Antibody variants against a bacterial DUF4160 protein

An arginine ends a helix on the target, a bacterial DUF4160 domain-containing protein, at a site that also takes in the neighbouring loops. The binder is an antibody Fv. Its residues are marked VH or VL and numbered sequentially along each chain; unmarked residues belong to the target. All structures and outcomes here are computed predictions rather than measurements.

Target: MPEICRFQGIIIKLIYMDDEKHHKPHVHVYYGEYSASVGIDGEILAGSLPLKQLKLVNAWMILREEELYHAWNNAVRGMSFEKIEPLR

Starting design: VH: QLQLQESGPGLVKPSETLTLTCTVSGGPVITRHSQLVWIRQPPGKGLEWIGHILSSGTTNYNPSLKSRVTVSVDTSKNQFSLKLNSVAATDTALYYCARENVLGIMELRVIWGQGTLVTVSS VL: QSALTQPASVSGSPGQSITISCTGTSSDIGAFDAVSWYQQHPGKAPELMIYKVSKRPSGVSDRFSGSKSGNTASLTISGLQAEDEADYYCSSWTSGGVLVFGGGTKLTVL

Here is the predicted structure of the unmutated complex.
Amino acid sequence: MPEICRFQGIIIKLIYMDDEKHHKPHVHVYYGEYSASVGIDGEILAGSLPLKQLKLVNAWMILREEELYHAWNNAVRGMSFEKIEPLR
Amino acid sequence: QLQLQESGPGLVKPSETLTLTCTVSGGPVITRHSQLVWIRQPPGKGLEWIGHILSSGTTNYNPSLKSRVTVSVDTSKNQFSLKLNSVAATDTALYYCARENVLGIMELRVIWGQGTLVTVSS
Amino acid sequence: QSALTQPASVSGSPGQSITISCTGTSSDIGAFDAVSWYQQHPGKAPELMIYKVSKRPSGVSDRFSGSKSGNTASLTISGLQAEDEADYYCSSWTSGGVLVFGGGTKLTVL
């Protein structure tokens, strides 16, 4: 299961495929009918989110940056990763 | 330009503790985009992974060594260290430190030290 | 013993292609795309030649290629040259979160 975190209606998934056009560490974010691919560095790579939810995701990524890069490294190797604590 | 250099004793007596230090120059010892690794190679034999430490402080160790090994980072000295307790002749090896970047859009890079020989003998 | 099995030695003549095998289990090579290959010349630290099964870092000749099938990874060196004479190690991450090396293969160029 690729979900790494969820909070406040936001679902965050860590998905990596060889043909992914973004080519840097990133997450897939879902909020209602919105979806976006966001770099762990905060860059929006594709799609969009409402501004509030984007700010919440960025805050979460800043707080959990090291865990996210570790999880990414496991994911690109096809290895498992633990879920990350949500933003409180 | 980033360089790693191992230092420590060349000779250690059986049952004592081996401590090796890797000094990093040309940049920070650890970043959120890297991990620090210890590997050893007994004379005339193959490579053996000892363990690593991530920027989070998470460590994983070779199961055959786990009860005796500790890896740590000292950011104030820009160093990371290997501590191996209760050494025996079978711990005689060339010890390497290394630094590996996080996989991403950049290629994987592993930067090795030159290696330091440690002999365990009475 | 290491968890990954390599032949102790292989040999080839200049210009030939050779393949070095690395056999693991369903808990390492079979489970993940995390195989690396290292070249080590006498008296030097190992150098990364292949990672993620088949990717080459910059500066590594395209004569080096990697693949896997099931629990076995392979390093192929085409157009064999004298400087290719070295020890070769495979490695893989395991389900336990640790890295394992193969026992090493000495390549001789005849």

Each variant is made from the running best, initially the starting design, and compared with it.

In the computational model, does changing VH arginine 32 to phenylalanine and VH leucine 54 to alanine tighten or loosen the complex? It loosens it, and the starting design stays. Neither antibody can be placed reliably on the target, so contacts cannot explain the difference.

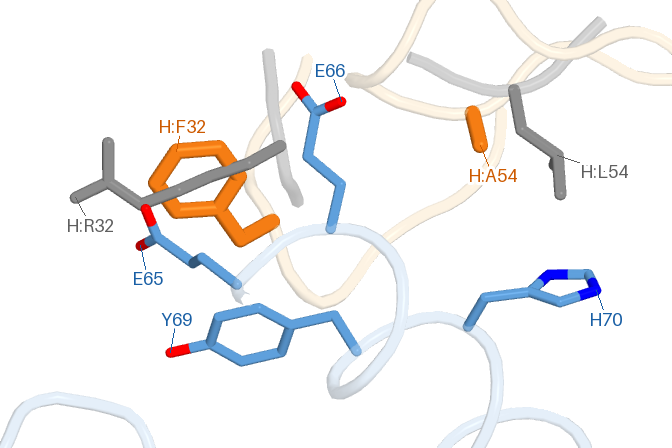
VH arginine 32 to phenylalanine and VH leucine 54 to alanine, with old side chains gray, new ones orange, and target Glu65, Glu66, Tyr69 and His70 blue. Only one of the repeated predictions is pictured each time, with dashes for its possible hydrogen bonds; the text goes by what most predictions agree on, which may be fewer bonds.

How does changing VH glycine 104 to proline and VL glycine 97 to glutamate affect recognition of the target? Predicted recognition improves greatly, and this variant becomes the running best. The antibody now takes a definite position, with VL Glu97 hydrogen bonding to His70 and Asn74 while VH Pro104 grazes His23 and Lys24. A carboxylate suits those polar partners, and proline may stiffen its loop, but this comparison cannot divide the credit.

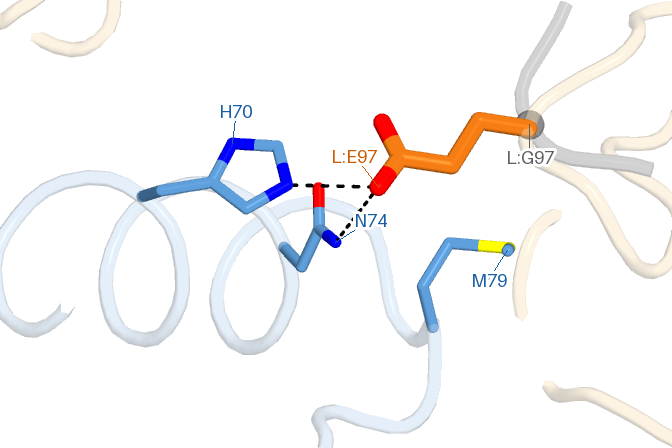
VL glycine 97 to glutamate, with target His70, Asn74 and Met79.

Can you say whether VH histidine 33 to threonine raises predicted binding? It does, and the substitution is carried forward. Both side chains rest against Tyr69, so that contact does not explain the gain. Elsewhere VL Glu97 adds packing with Met79, perhaps because the smaller residue lets the antibody settle differently.

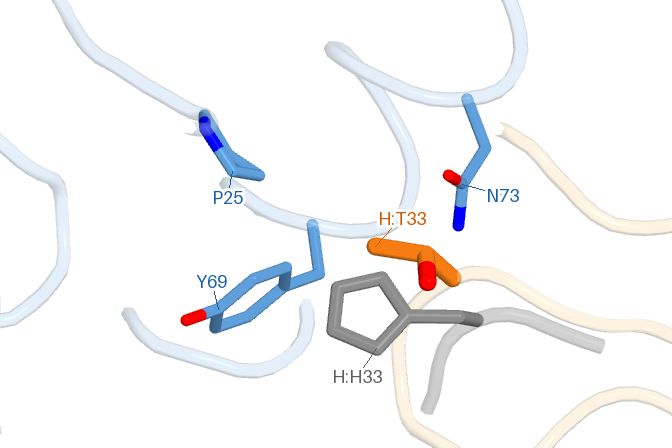
VH histidine 33 to threonine, with target Pro25, Tyr69 and Asn73.

Is VH isoleucine 105 to serine harmful or helpful? Neither, according to the prediction, so isoleucine stays. Both residues merely brush His23, which suggests that isoleucine buries little of its hydrophobic surface here.

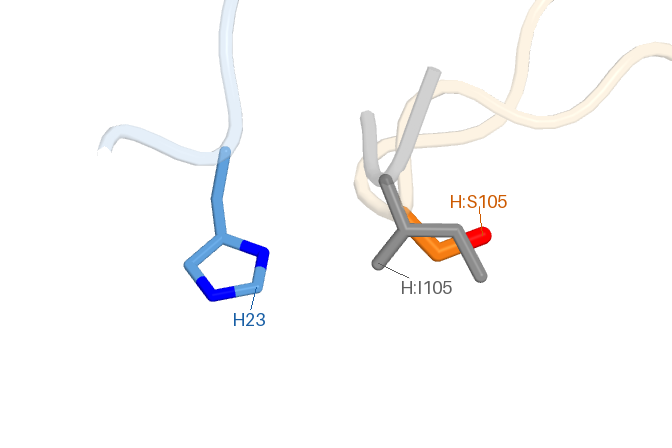
VH isoleucine 105 to serine, with target His23.

Does VL tryptophan 93 to lysine tighten or loosen the modelled complex? It loosens it, and tryptophan stays. The indole ring lies against Arg77 and Met79, whereas lysine keeps only Met79. A flat aromatic face is probably a better neighbour for arginine than a second positive charge.

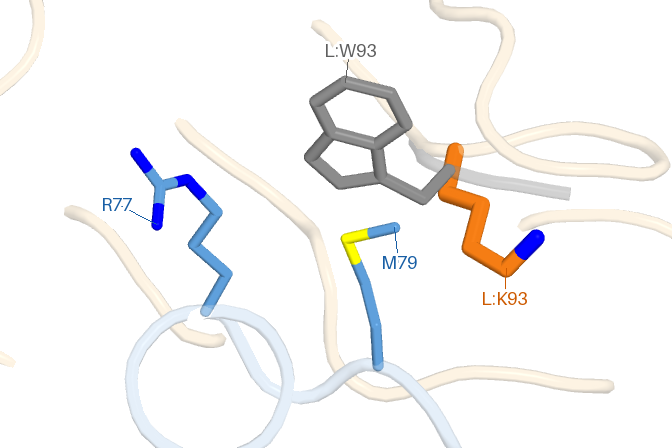
VL tryptophan 93 to lysine, with target Arg77 and Met79.

What happens to recognition with VH threonine 33 to serine and VL glutamate 97 to aspartate? Predicted recognition suffers badly, and neither is kept. VH Ser33 gives up Tyr69 and only skims Asn73. VL Asp97 loses the hydrogen bonds to His70 and Asn74 and scarcely reaches Met79. Each side chain is a carbon smaller, and either loss could contribute.

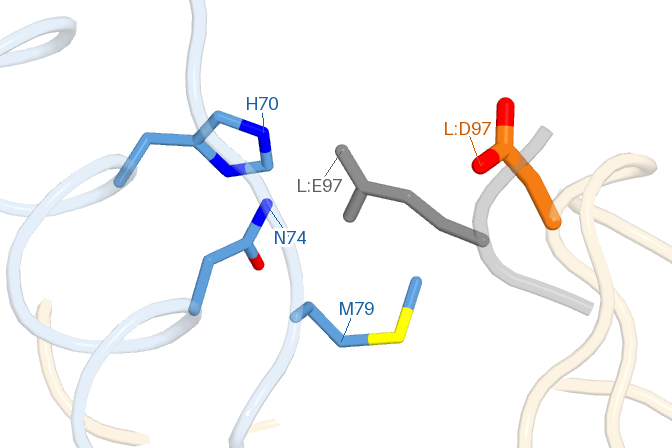
VL glutamate 97 to aspartate, with target His70, Asn74 and Met79.

Does pairing VL aspartate 33 to methionine with VL tryptophan 93 to serine raise binding? It does not; predicted binding falls sharply, and the pair is dropped. VL Met33 meets Asp18 in place of the former backbone hydrogen bond to Gly78. VL Ser93 still touches Arg77 and bonds to its backbone, but loses Met79. The antibody also shifts, parting VL Lys52 from Gly78 and breaking the bond from VL Glu97 to His70. Neither substitution can be blamed alone.

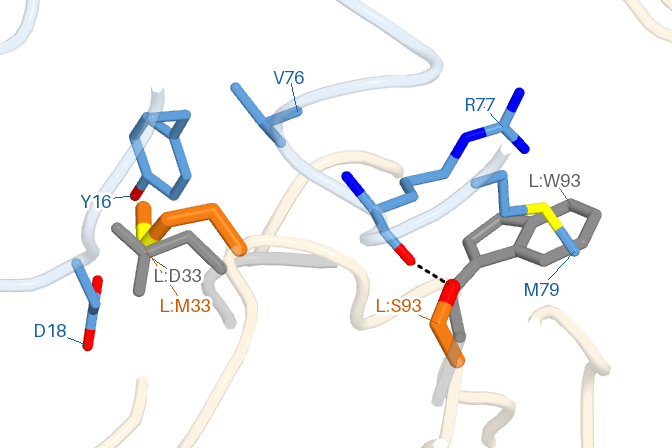
VL aspartate 33 to methionine and VL tryptophan 93 to serine, with the old binder overlaid on the new pose beside target Tyr16, Asp18, Val76, Arg77 and Met79.

Is VL glutamate 97 to glutamine harmful or helpful? Harmful, the model suggests, so glutamate stays. Glutamine holds no lasting contact, where glutamate engages His70, Asn74 and Met79. Since the two are nearly the same size, the negative charge probably matters.

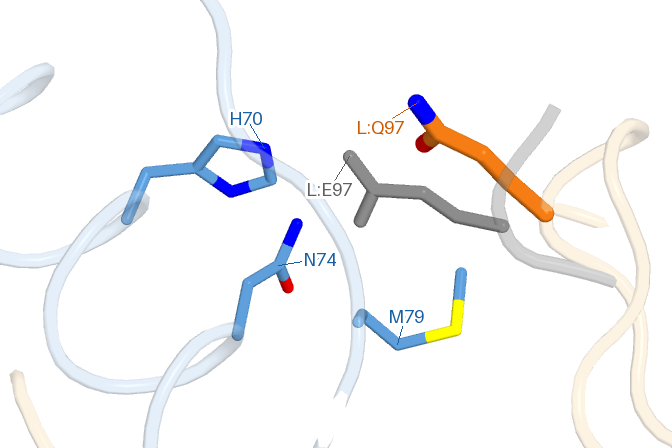
VL glutamate 97 to glutamine, with target His70, Asn74 and Met79.

Does VL tryptophan 93 to tyrosine tighten or loosen the complex? Neither; the modelled complex is about as tight, and tryptophan is retained. Tyrosine covers both Arg77 and Met79, as tryptophan does. Set beside the lysine result, this suggests that either aromatic ring supplies the surface needed.

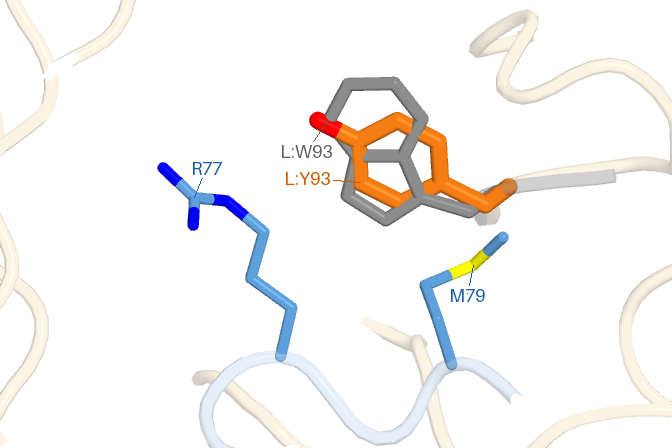
VL tryptophan 93 to tyrosine, with target Arg77 and Met79.

How does VL glutamate 97 to aspartate, on its own, affect recognition? Predicted recognition suffers, and the running best stands. The hydrogen bonds to His70 and Asn74 vanish, leaving a faint touch on Met79. VL Phe32 also loses Ser80 and VL Trp93 loses Arg77, although VH Met106 gains Tyr16. Aspartate keeps the charge, so the position appears to need glutamate's reach as well.

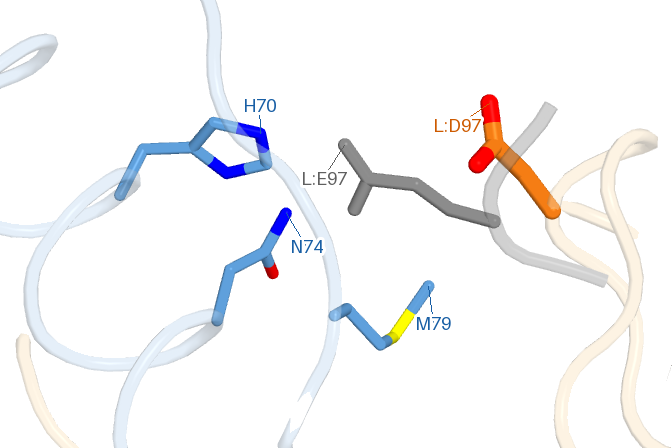
VL glutamate 97 to aspartate, with target His70, Asn74 and Met79.

Would you expect VH arginine 32 to glycine to raise binding? It lowers computed binding, so arginine stays. VH Arg32 forms a salt bridge with Glu65 and lies along both Glu65 and Tyr69. Glycine preserves only the backbone hydrogen bond to Asn73, so the lost charge pairing and packing probably account for the decline.

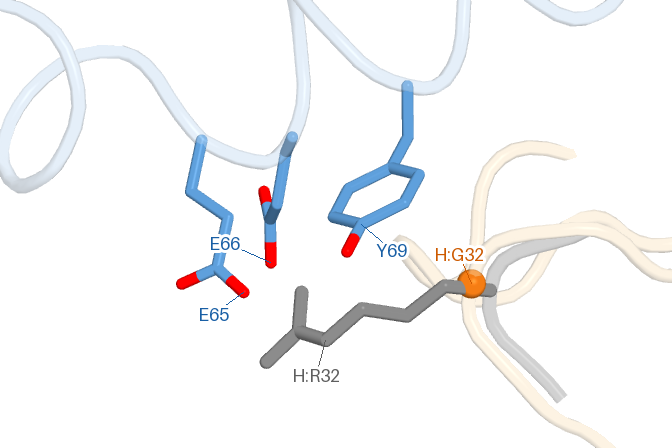
VH arginine 32 to glycine, with target Glu65, Glu66 and Tyr69.

Is VH isoleucine 105 to tyrosine harmful or helpful? Helpful, by the prediction, and this variant becomes the running best. Where isoleucine hardly reaches His23, tyrosine lies against Lys21, His22 and His23, and VH Met106 also picks up Tyr16. The longer, flatter side chain seems to span the gap to this target loop.

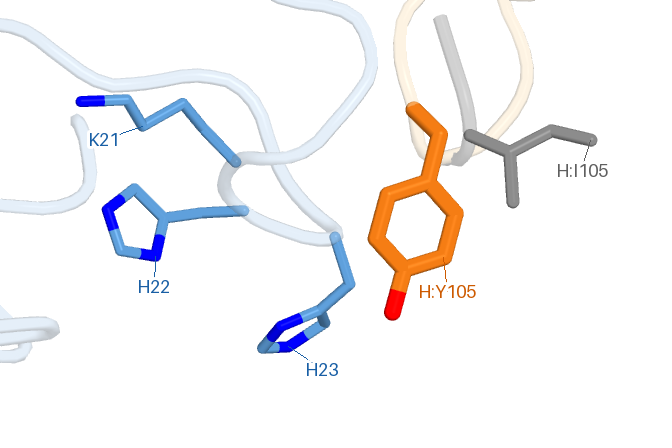
VH isoleucine 105 to tyrosine, with target Lys21, His22 and His23.

In the model, does VH serine 56 to histidine with VL glutamate 97 to threonine tighten or loosen the complex? It loosens it greatly, and both are discarded. VH His56 turns a glancing contact with Glu66 into packing against Glu66 and His70, but VL Thr97 holds neither His70 nor Met79. VH Tyr105 gains a backbone hydrogen bond with His22, while packing on Asn73, Gly78 and Ser80 is lost elsewhere. Earlier variants make the missing glutamate a likely contributor, though the histidine's own effect is unknown.

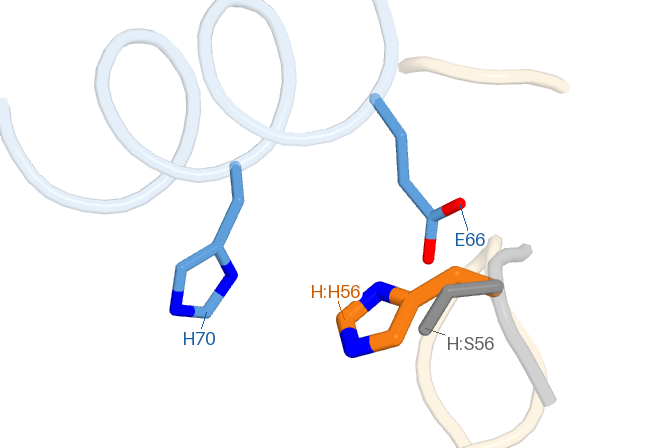
VH serine 56 to histidine, with target Glu66 and His70.

What does VH tyrosine 105 to glutamine do to recognition? Modelled recognition suffers, so tyrosine stays. Packing across Lys21, His22 and His23 shrinks to a light touch on His23, while VH Val102 loses Asn73 and VL Ala34 loses Gly78. Glutamine, serine and isoleucine all leave this loop largely uncovered, which points to the broad ring as the useful feature.

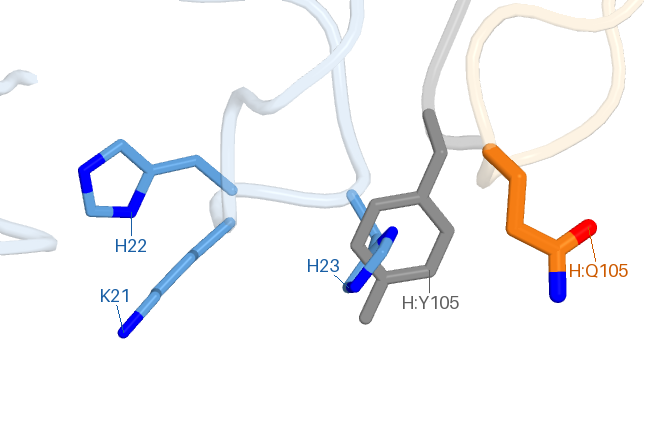
VH tyrosine 105 to glutamine, with target Lys21, His22 and His23.

Can you say whether VL phenylalanine 32 to leucine raises binding? It does not; predicted binding is flat, and phenylalanine is retained. Either hydrophobic side chain sits against Ser80, so a ring seems unnecessary here. Elsewhere VL Glu97 regains a hydrogen bond to Asn74 that the running best lacks, and VH Met106 loses Tyr16.

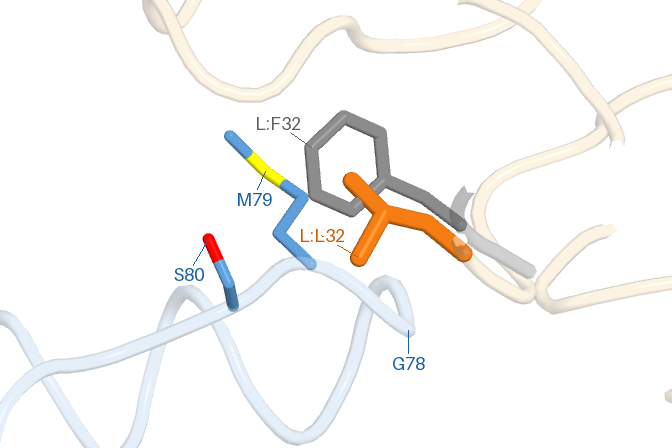
VL phenylalanine 32 to leucine, with target Gly78, Met79 and Ser80.

Is VH glutamine 35 to glutamate harmful or helpful? Neither, as modelled, so glutamine stays. Packing against Arg77 becomes a salt bridge, but VH Leu108 loses its contact with that arginine. The changes may cancel, or a second acid may add little when VH Glu100 already pairs with Arg77.

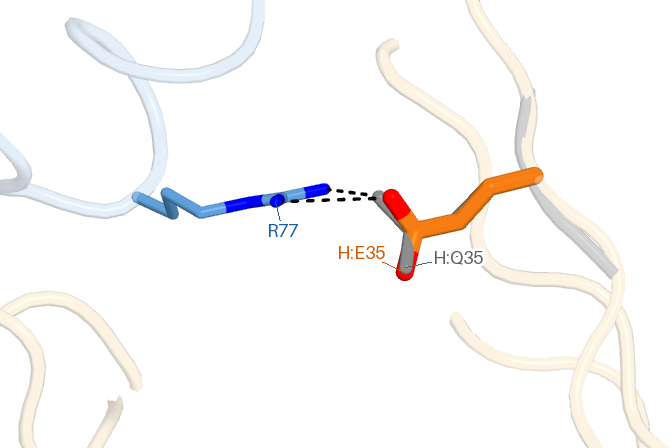
VH glutamine 35 to glutamate, with target Arg77.

Does VH threonine 33 to glutamine with VH glutamate 100 to aspartate tighten or loosen the predicted complex? It loosens it, and neither is kept. VH Gln33 trades Tyr69 for Pro25 and Trp72, while VH Asp100 preserves the salt bridge with Arg77. VH Val102 moves from Asn73 to Trp72, and VH Arg32 gains a salt bridge with Glu66. These mixed changes neither clearly explain the decline nor single out one substitution.

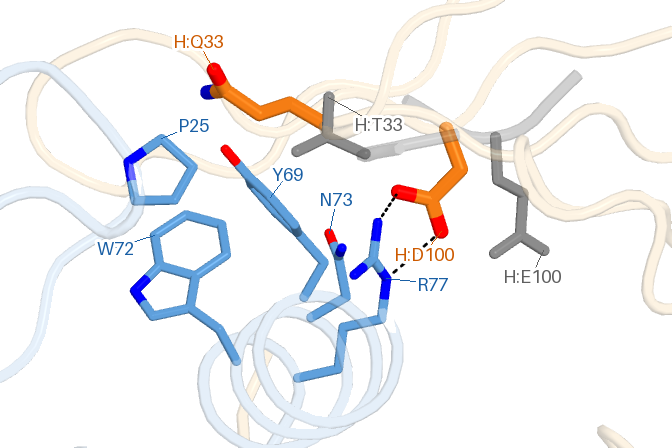
VH threonine 33 to glutamine and VH glutamate 100 to aspartate, with target Pro25, Tyr69, Trp72, Asn73 and Arg77.

How does VH glutamate 100 to glutamine affect recognition? Predicted recognition suffers greatly, and glutamate stays. The neutral amide still touches Arg77 but cannot form a salt bridge. VH Thr33 slips from Tyr69 to Pro25, VH Val102 loses Asn73, and VH Met106 loses Tyr16. The charge pair therefore appears to hold the surrounding interface in register.

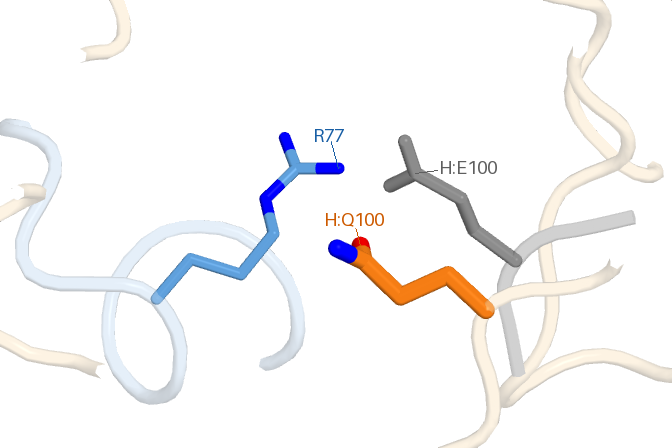
VH glutamate 100 to glutamine, with target Arg77.

The best design overall carries VH histidine 33 to threonine, VH glycine 104 to proline, VH isoleucine 105 to tyrosine and VL glycine 97 to glutamate. It is predicted to bind far better than the starting design, with a confidently modelled interface.

Final design: VH: QLQLQESGPGLVKPSETLTLTCTVSGGPVITRTSQLVWIRQPPGKGLEWIGHILSSGTTNYNPSLKSRVTVSVDTSKNQFSLKLNSVAATDTALYYCARENVLPYMELRVIWGQGTLVTVSS VL: QSALTQPASVSGSPGQSITISCTGTSSDIGAFDAVSWYQQHPGKAPELMIYKVSKRPSGVSDRFSGSKSGNTASLTISGLQAEDEADYYCSSWTSGEVLVFGGGTKLTVL

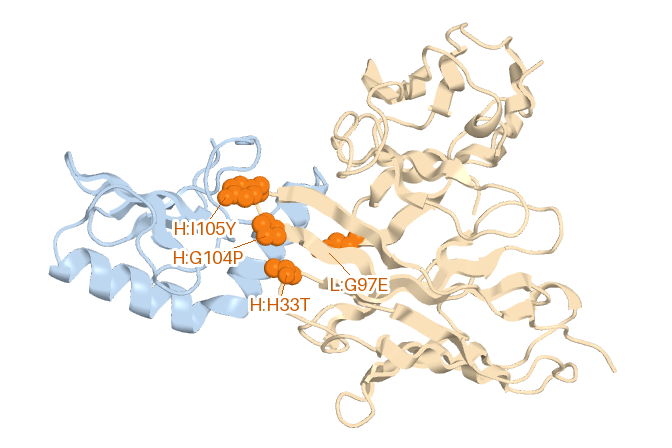
The whole final complex, with the target pale blue, the binder pale orange and side chains that differ from the start as orange spheres.

The predictions favor a binder that surrounds Arg77, with a negative charge at VH 100 and an aromatic ring, tryptophan or tyrosine, at VL 93. Along the helix, they favor glutamate at VL 97, with the charge and length to engage His70, arginine at VH 32 opposite Glu65, and threonine over histidine at VH 33 against Tyr69. For the loop from Lys21 to His23 they favor tyrosine at VH 105. The neighbouring VH Pro104 touches His23 too, though its separate contribution is untested.

There is room for leucine at VL 32 or glutamate at VH 35, with no predicted gain. The changes to avoid are neutralising VH Glu100, shortening or neutralising VL Glu97, removing the side chain of VH Arg32, and replacing the rings at VL 93 and VH 105 with flexible polar side chains.